# Side-chain replacements in a nanobody against a gp18 domain protein

Target, a cyanophage baseplate Pam3 plug gp18 domain-containing protein from Acetobacteraceae: MIYTVPLQPTAAQSMTCPIAGLQCHIWLRQLSTGLYMDLTVGTEALLRGVVCQNGTNIIRNPASLLPGRLYFTDTQGADDPTFSGLGSRFLLHYEDDTS

Starting nanobody: QVQLVESGGGLVQPGGSLRLSCVASGFSFLSDKTISLGWFRQAPGKEREGLSRIMSGVIVLTSYSDSVKGRFTISRDNAKNTVYLQMNSLKPEDTAVYYCARVVYDYRTRTYYYYWGQGTQVTVSS

Backbone model:
Amino acid sequence: MIYTVPLQPTAAQSMTCPIAGLQCHIWLRQLSTGLYMDLTVGTEALLRGVVCQNGTNIIRNPASLLPGRLYFTDTQGADDPTFSGLGSRFLLHYEDDTS
Amino acid sequence: QVQLVESGGGLVQPGGSLRLSCVASGFSFLSDKTISLGWFRQAPGKEREGLSRIMSGVIVLTSYSDSVKGRFTISRDNAKNTVYLQMNSLKPEDTAVYYCARVVYDYRTRTYYYYWGQGTQVTVSS
């Protein structure tokens, strides 16, 4: 099943999502070189400063605590996400391994 | 003892609507290790099909299969520990036994576990 995480078109934002039953804190910020994500699972920083790319699983380690995939899609092409299109053109998805 | 009890099934004409309910007992999907609650269906001679999912917790994320997107709506009432499936624009191909499920992920075995209700029959026929 694929879920869409609601985002605002802002240069920086944070949210808490119950991904896989875990309290996950997502911090997104736009830099000159790309959109970057920090991910905290419970109290543990799982990802720090990972660049968000179109179609690429942001969770790079397949042995990570979180199951499934976390990735952006571009509804208008194949561009990497930028802040002004977040929540409309650029959608953040969580896809679990269930059918 | 964790239980899921579906209700609200029945006979309805094509184009009609039904609202299914799934009452959970023995756990709270706000404070339990449940990762999601979902609706599934199984028609005679077919495999069980996932229809919709709603994540547990305070922030509500939902997912829909392409076959029901735009016609079915999943929701929940945390005070009643209940999940709903609003089914609109029903078609004869929606005839099936509808199941509620609690989905749990075990991090030790990296396995998803499904805990099923008993099901409720939905029949769409003129």

The site combined the target's N-terminal segment (M1 to P6), a strand and loop from T16 to Q23, the P62 to P67 loop and the C-terminal stretch from Y94 onward. At the start, the binder's CDR2 lay mainly against the N-terminal segment, CDR1 met target A20 and G21, and CDR3 reached across the loops to the tail. Residues are numbered sequentially along each chain, not by an antibody scheme.

All structures and binding effects here were predicted computationally, and none is an experimental result. Each step made one replacement in the parent sequence, meaning the best binder up to that point.

## Step 1: R110M

R110 in CDR3 formed a hydrogen bond to the backbone of target A63. With methionine there, the variant underperformed the parent sequence in silico. No reliable pose emerged, but methionine's side chain cannot donate a hydrogen bond, which may explain the loss.

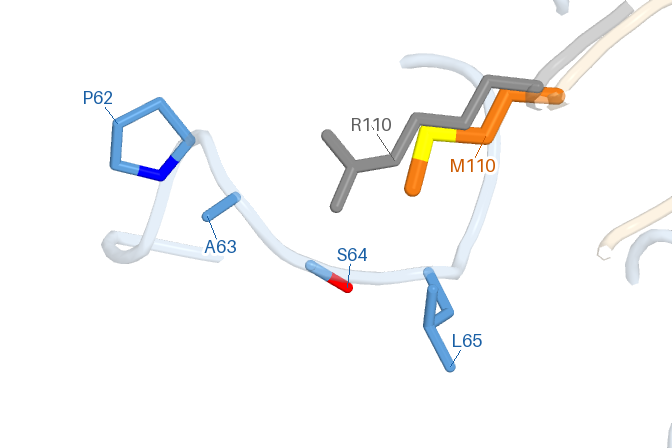
R110M beside target P62, A63, S64 and L65, with the old side chain gray, the new one orange and target residues blue. Dashes in these pictures mark polar contacts in a single prediction; the text counts only contacts that most of the models share.

## Step 2: T62I

T62 in CDR2 only grazed target I2 and Y3. Isoleucine was predicted to be beneficial and entered the parent sequence. It stayed just as peripheral, but its neighbors shifted: binder M55 gained target P18, binder V58 took over target T16 from I59, and binder I59 took over target P6 from L61. The benefit may have come from this resettling of CDR2.

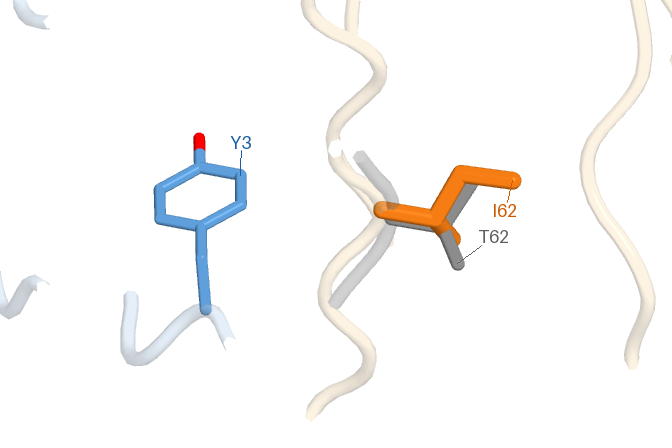
T62I shown with target Y3.

## Step 3: Y105Q

The ring of Y105 in CDR3 rested on target P67. Replacing it with glutamine was predicted to be strongly deleterious, and the complex could not be modelled with confidence. Aromatic rings pack well against proline, and a flexible polar amide was probably a poor substitute.

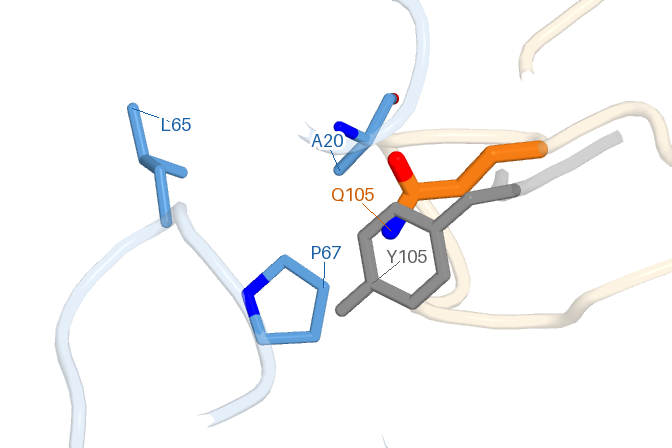
Y105Q overlaid on the parent's pose, with target A20, L65 and P67.

## Step 4: L37M

L37 in CDR1 had no consistent contact with the target. The methionine variant outperformed by a wide margin in silico and became the parent sequence. M37 made no lasting contact either, but binder T34 now met target P18 and Q23 and hydrogen-bonded to the G21 backbone, while binder R110 lost a bond to the backbone of target S64. Altered packing within the nanobody may have repositioned CDR1.

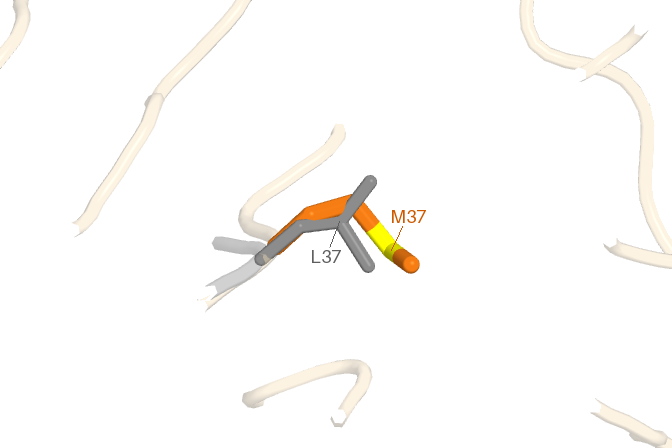
L37M, with no target residue near enough to draw.

## Step 5: Y105M

Binder Y105, still against target P67, was next changed to methionine. This variant underperformed severely in silico. M105 kept the proline contact, but binder L61 lost target V5, and binder R110 lost its hold on target A63. Taken with the glutamine result, this suggested that the position needed a ring's shape as well as hydrophobicity.

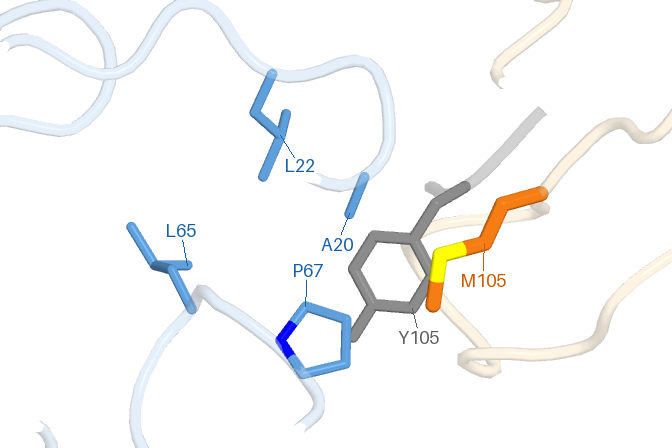
Y105M among target A20, L22, L65 and P67.

## Step 6: T34L

T34 in CDR1 touched target P18 and Q23 and hydrogen-bonded to the G21 backbone. Leucine was predicted to be deleterious. It lay against target P18, G21, L22 and Q23 without that bond, and binder I59 and L61 shed contacts. The added nonpolar surface apparently did not make up for these losses.

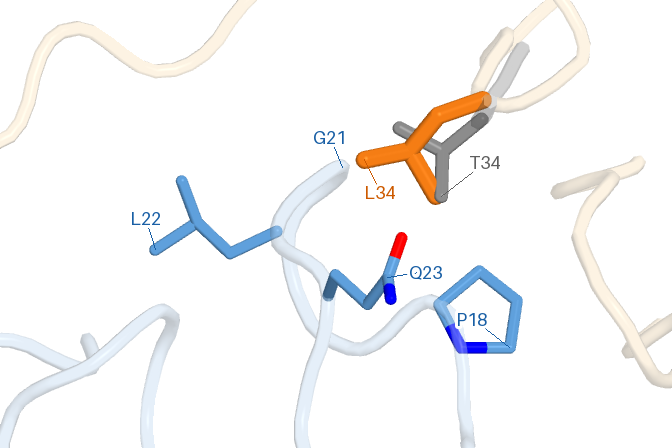
T34L with target P18, G21, L22 and Q23.

## Step 7: Y112F

Y112 in CDR3 lay against target P67 and T98 and hydrogen-bonded to D97. Phenylalanine, which lacks only the hydroxyl, underperformed in silico. The ring kept its packing, but the bond disappeared, as did some contacts of binder I59, L61 and Y107. The hydroxyl therefore seemed a useful partner for the target's acidic tail.

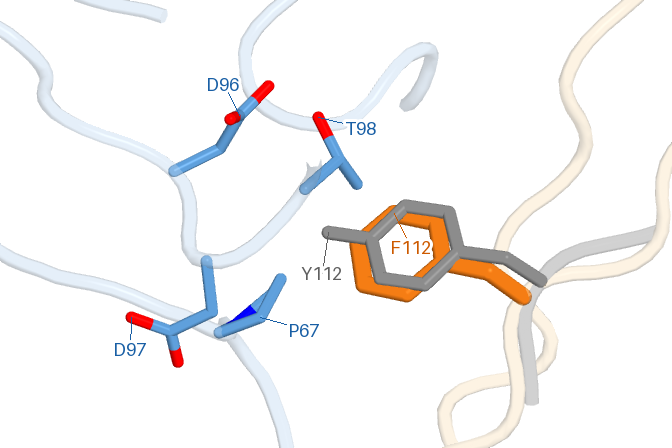
Y112F with target P67, D96, D97 and T98.

## Step 8: Y112I

The same tyrosine, spanning target P67, D97 and T98, was replaced with isoleucine. The predicted effect was strongly deleterious. I112 only brushed target T98, although binder Y105 gained target L65. The larger penalty than with phenylalanine implied that the ring's reach mattered in addition to the hydroxyl.

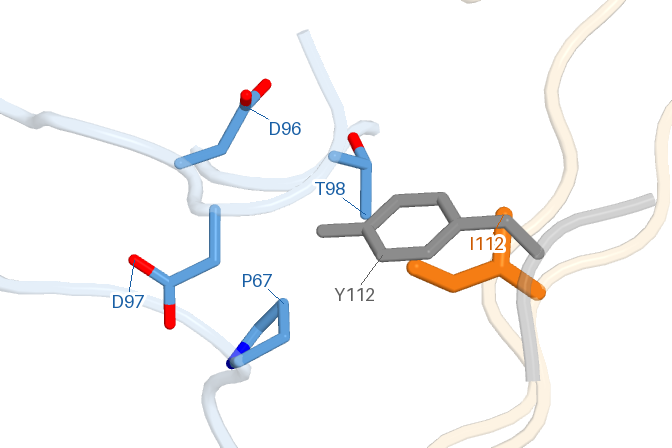
Y112I with target P67, D96, D97 and T98.

## Step 9: R53I

R53 in CDR2 leaned on target Y3, formed a salt bridge with D96 and hydrogen-bonded to T98. The isoleucine variant greatly underperformed in silico and gave no trustworthy pose. A short, uncharged side chain presumably could not replace the polar links to the tail.

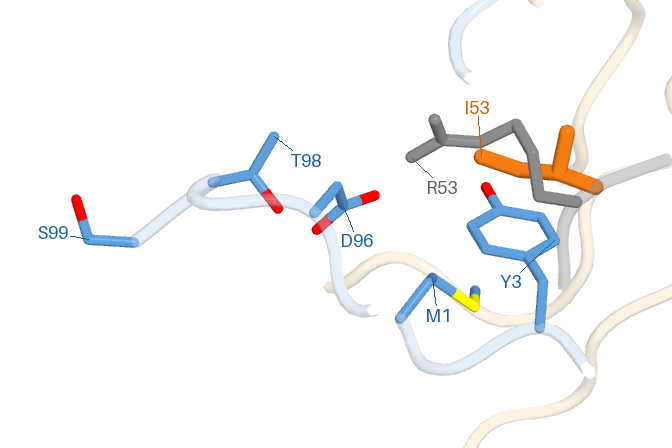
R53I near target M1, Y3, D96, T98 and S99.

## Step 10: S56L

S56 in CDR2 made only glancing contact with target P18. Leucine was predicted to be beneficial and was carried into the parent sequence. L56 likewise hardly reached that proline, and binder M55 lost target Y94, so the contacts did not explain the gain.

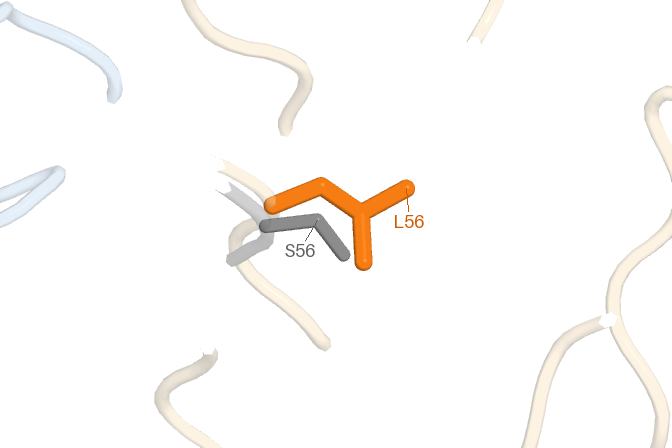
S56L, with no target residue close enough to show.

## Step 11: Y112N

Binder Y112, which now packed against target P67, D97 and T98 and still bonded to D97, was changed to asparagine. In silico, the variant underperformed heavily. N112 scarcely reached target T98, while binder Y105 picked up target L22 and a hydrogen bond to the L65 backbone. Polarity without tyrosine's length and ring appeared insufficient.

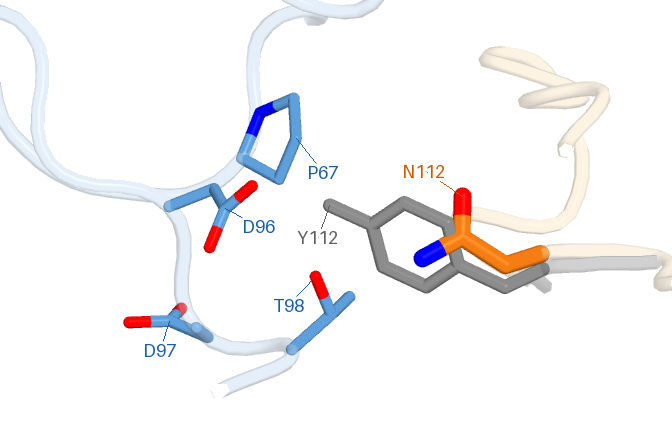
Y112N with target P67, D96, D97 and T98.

## Step 12: R53K

Binder R53 contacted target M1 and Y3, alongside its salt bridge to D96 and hydrogen bond to T98. Lysine was predicted to be neutral, so arginine stayed. K53 reproduced all these interactions. Set against isoleucine, this pointed to a need for a long, positively charged side chain.

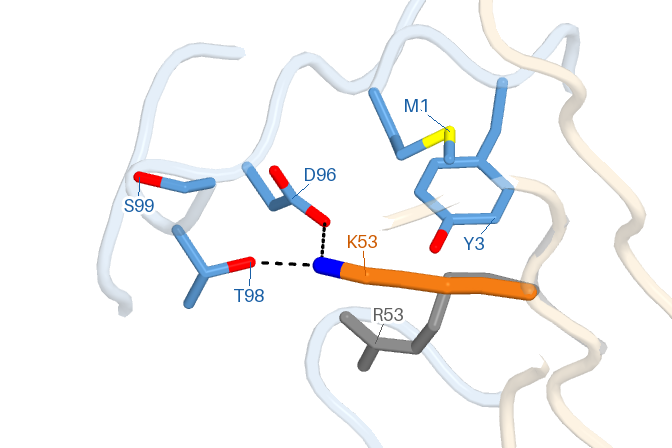
R53K near target M1, Y3, D96, T98 and S99.

## Step 13: Y107M

Y107 in CDR3 sat against target L65. The methionine variant matched the parent sequence in silico and was not adopted. M107 touched target L22, V41 and L65, a hydrophobic patch that seemed to accept either side chain.

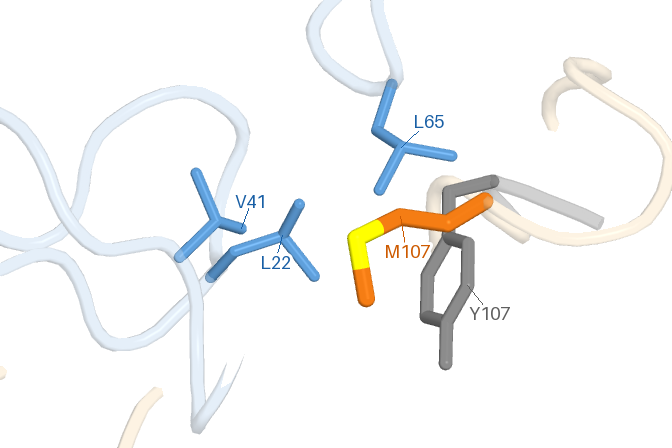
Y107M with target L22, V41 and L65.

## Step 14: T34N

Binder T34 nestled against target P18, G21 and Q23, bonded to the G21 backbone. Asparagine was predicted to be highly deleterious. N34 held no stable contact, and binder R53, V58 and R110 lost packing against target M1, T16 and A63, respectively. Since leucine had also fallen short, threonine's compact shape and hydroxyl probably suited this loop together.

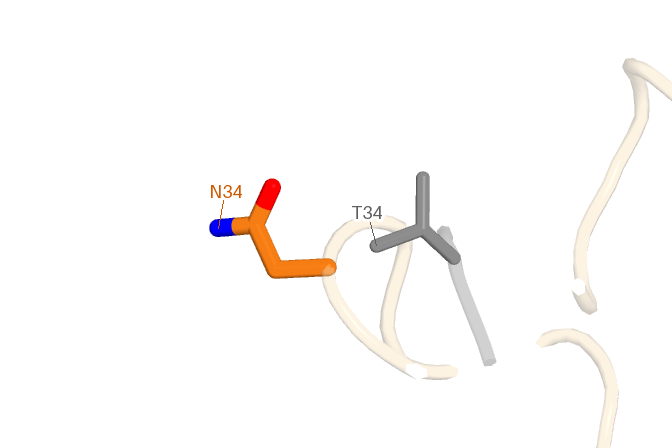
T34N with the parent overlaid on the variant's pose and no target residue within drawing range.

## Step 15: M55Y

M55 in CDR2 lay among target Y3, P18 and A20. Tyrosine underperformed in silico. It retained those partners and added target Y94 and a hydrogen bond to D96, so the contacts alone did not account for the result. Fitting a rigid, bulkier ring may have carried a cost.

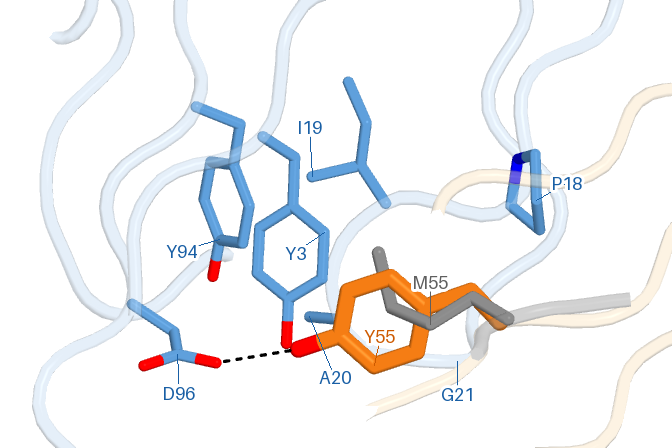
M55Y among target Y3, P18, I19, A20, G21, Y94 and D96.

## Step 16: I62V

Binder I62, at the fringe of target I2 and Y3, was shortened to valine. The replacement was predicted to be neutral, and isoleucine was kept. V62 made the same marginal contact. Valine resembles the original threonine in shape, so nonpolar character may have mattered more than size.

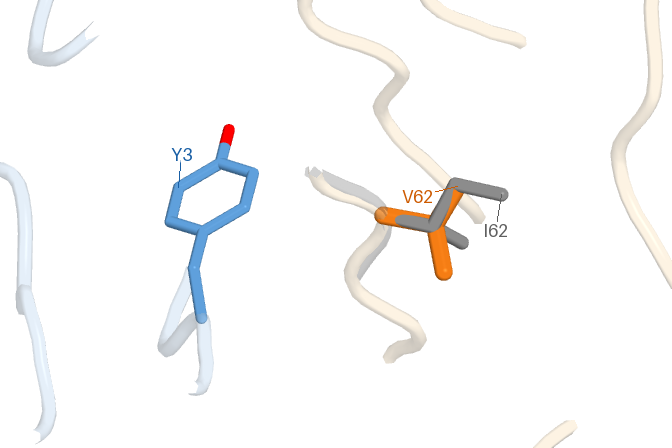
I62V shown with target Y3.

## Step 17: L61R

L61 in CDR2 occupied a hydrophobic surface formed by target Y3, V5 and P18. The arginine variant underperformed by a large margin in silico. The nanobody adopted a different pose, with R61 forming a salt bridge to target D97 and a hydrogen bond to the S99 backbone. The original surface probably could not accommodate a charge.

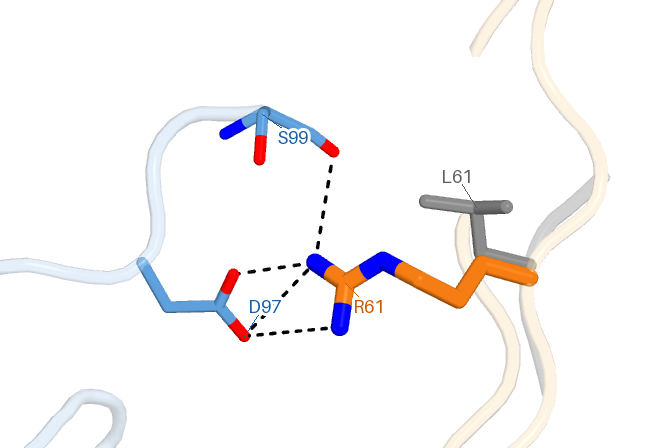
L61R with target D97 and S99, the parent overlaid on the variant's pose.

## Step 18: I59W

I59 in CDR2 fitted against target P6 and C17. Tryptophan was predicted to be strongly deleterious. The binder's placement became uncertain, possibly because the large indole ring did not fit between these target segments.

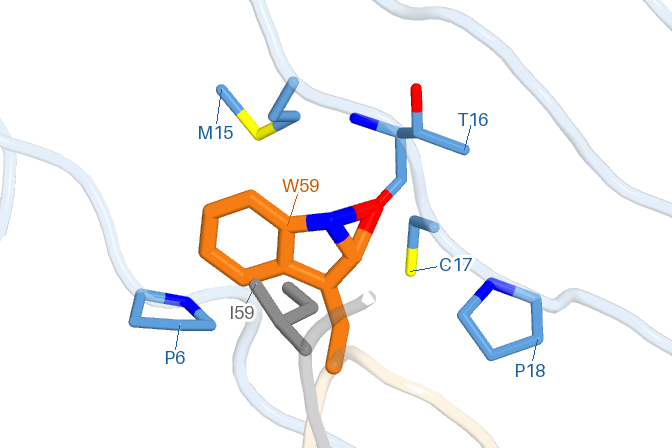
I59W near target P6, M15, T16, C17 and P18.

## Step 19: I59V

The same isoleucine, touching target P6 and C17, was changed to valine. This variant performed on a par with the parent sequence in silico and was not carried forward. V59 kept only target C17, and binder R110 lost packing against target A63. The position seemed to tolerate a small trim far better than added bulk.

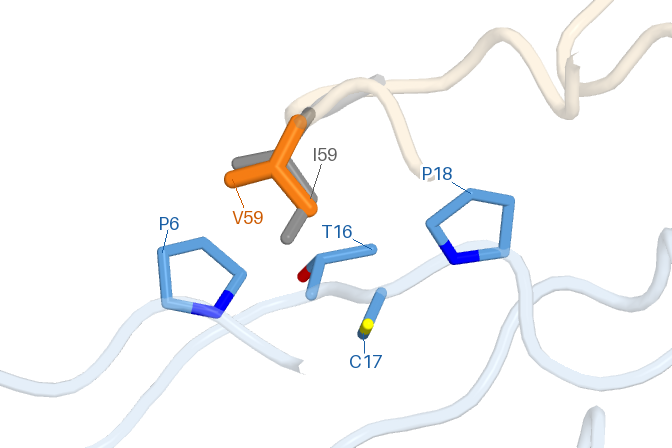
I59V near target P6, T16, C17 and P18.

## The design with T62I, L37M and S56L

The best design carried T62I, L37M and S56L. It far outperformed the start in silico, and its interface was predicted with confidence.

Final sequence: QVQLVESGGGLVQPGGSLRLSCVASGFSFLSDKTISMGWFRQAPGKEREGLSRIMLGVIVLISYSDSVKGRFTISRDNAKNTVYLQMNSLKPEDTAVYYCARVVYDYRTRTYYYYWGQGTQVTVSS

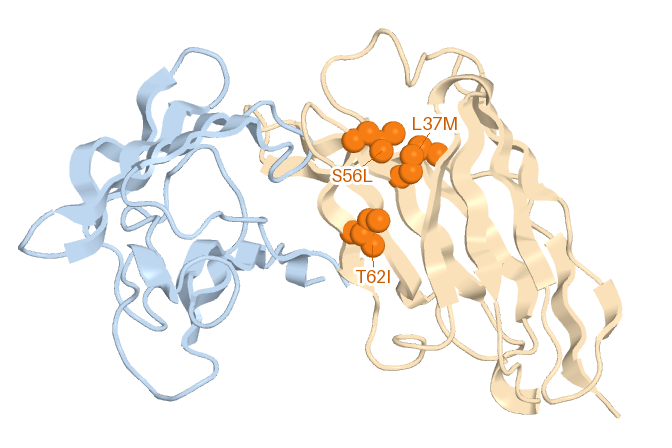
The whole final complex, with the target pale blue, the binder pale orange and side chains that differ from the start as orange spheres.

## What the predictions favored

In CDR2, the predictions favored moderately sized nonpolar side chains (M55, I59 or V59, and L61) against the surface around target Y3, V5, C17 and P18. They also favored arginine or lysine at binder position 53, facing target D96. In CDR1, threonine at 34 suited the backbone of target G21. CDR3 did best with tyrosine at 105 on target P67, tyrosine at 112 reaching target D97, and arginine at 110 by the backbone of target A63. Binder position 107 accepted tyrosine or methionine.

Around these contact residues, the preferred binder had methionine at 37, leucine at 56 and isoleucine or valine at 62, all probably acting indirectly. The predictions argued against a positive charge at 61, large aromatics at 55 or 59, and leucine or asparagine at 34. They also disfavored losing the ring at 105, the ring or hydroxyl at 112, or the polar, charged ends at 53 and 110.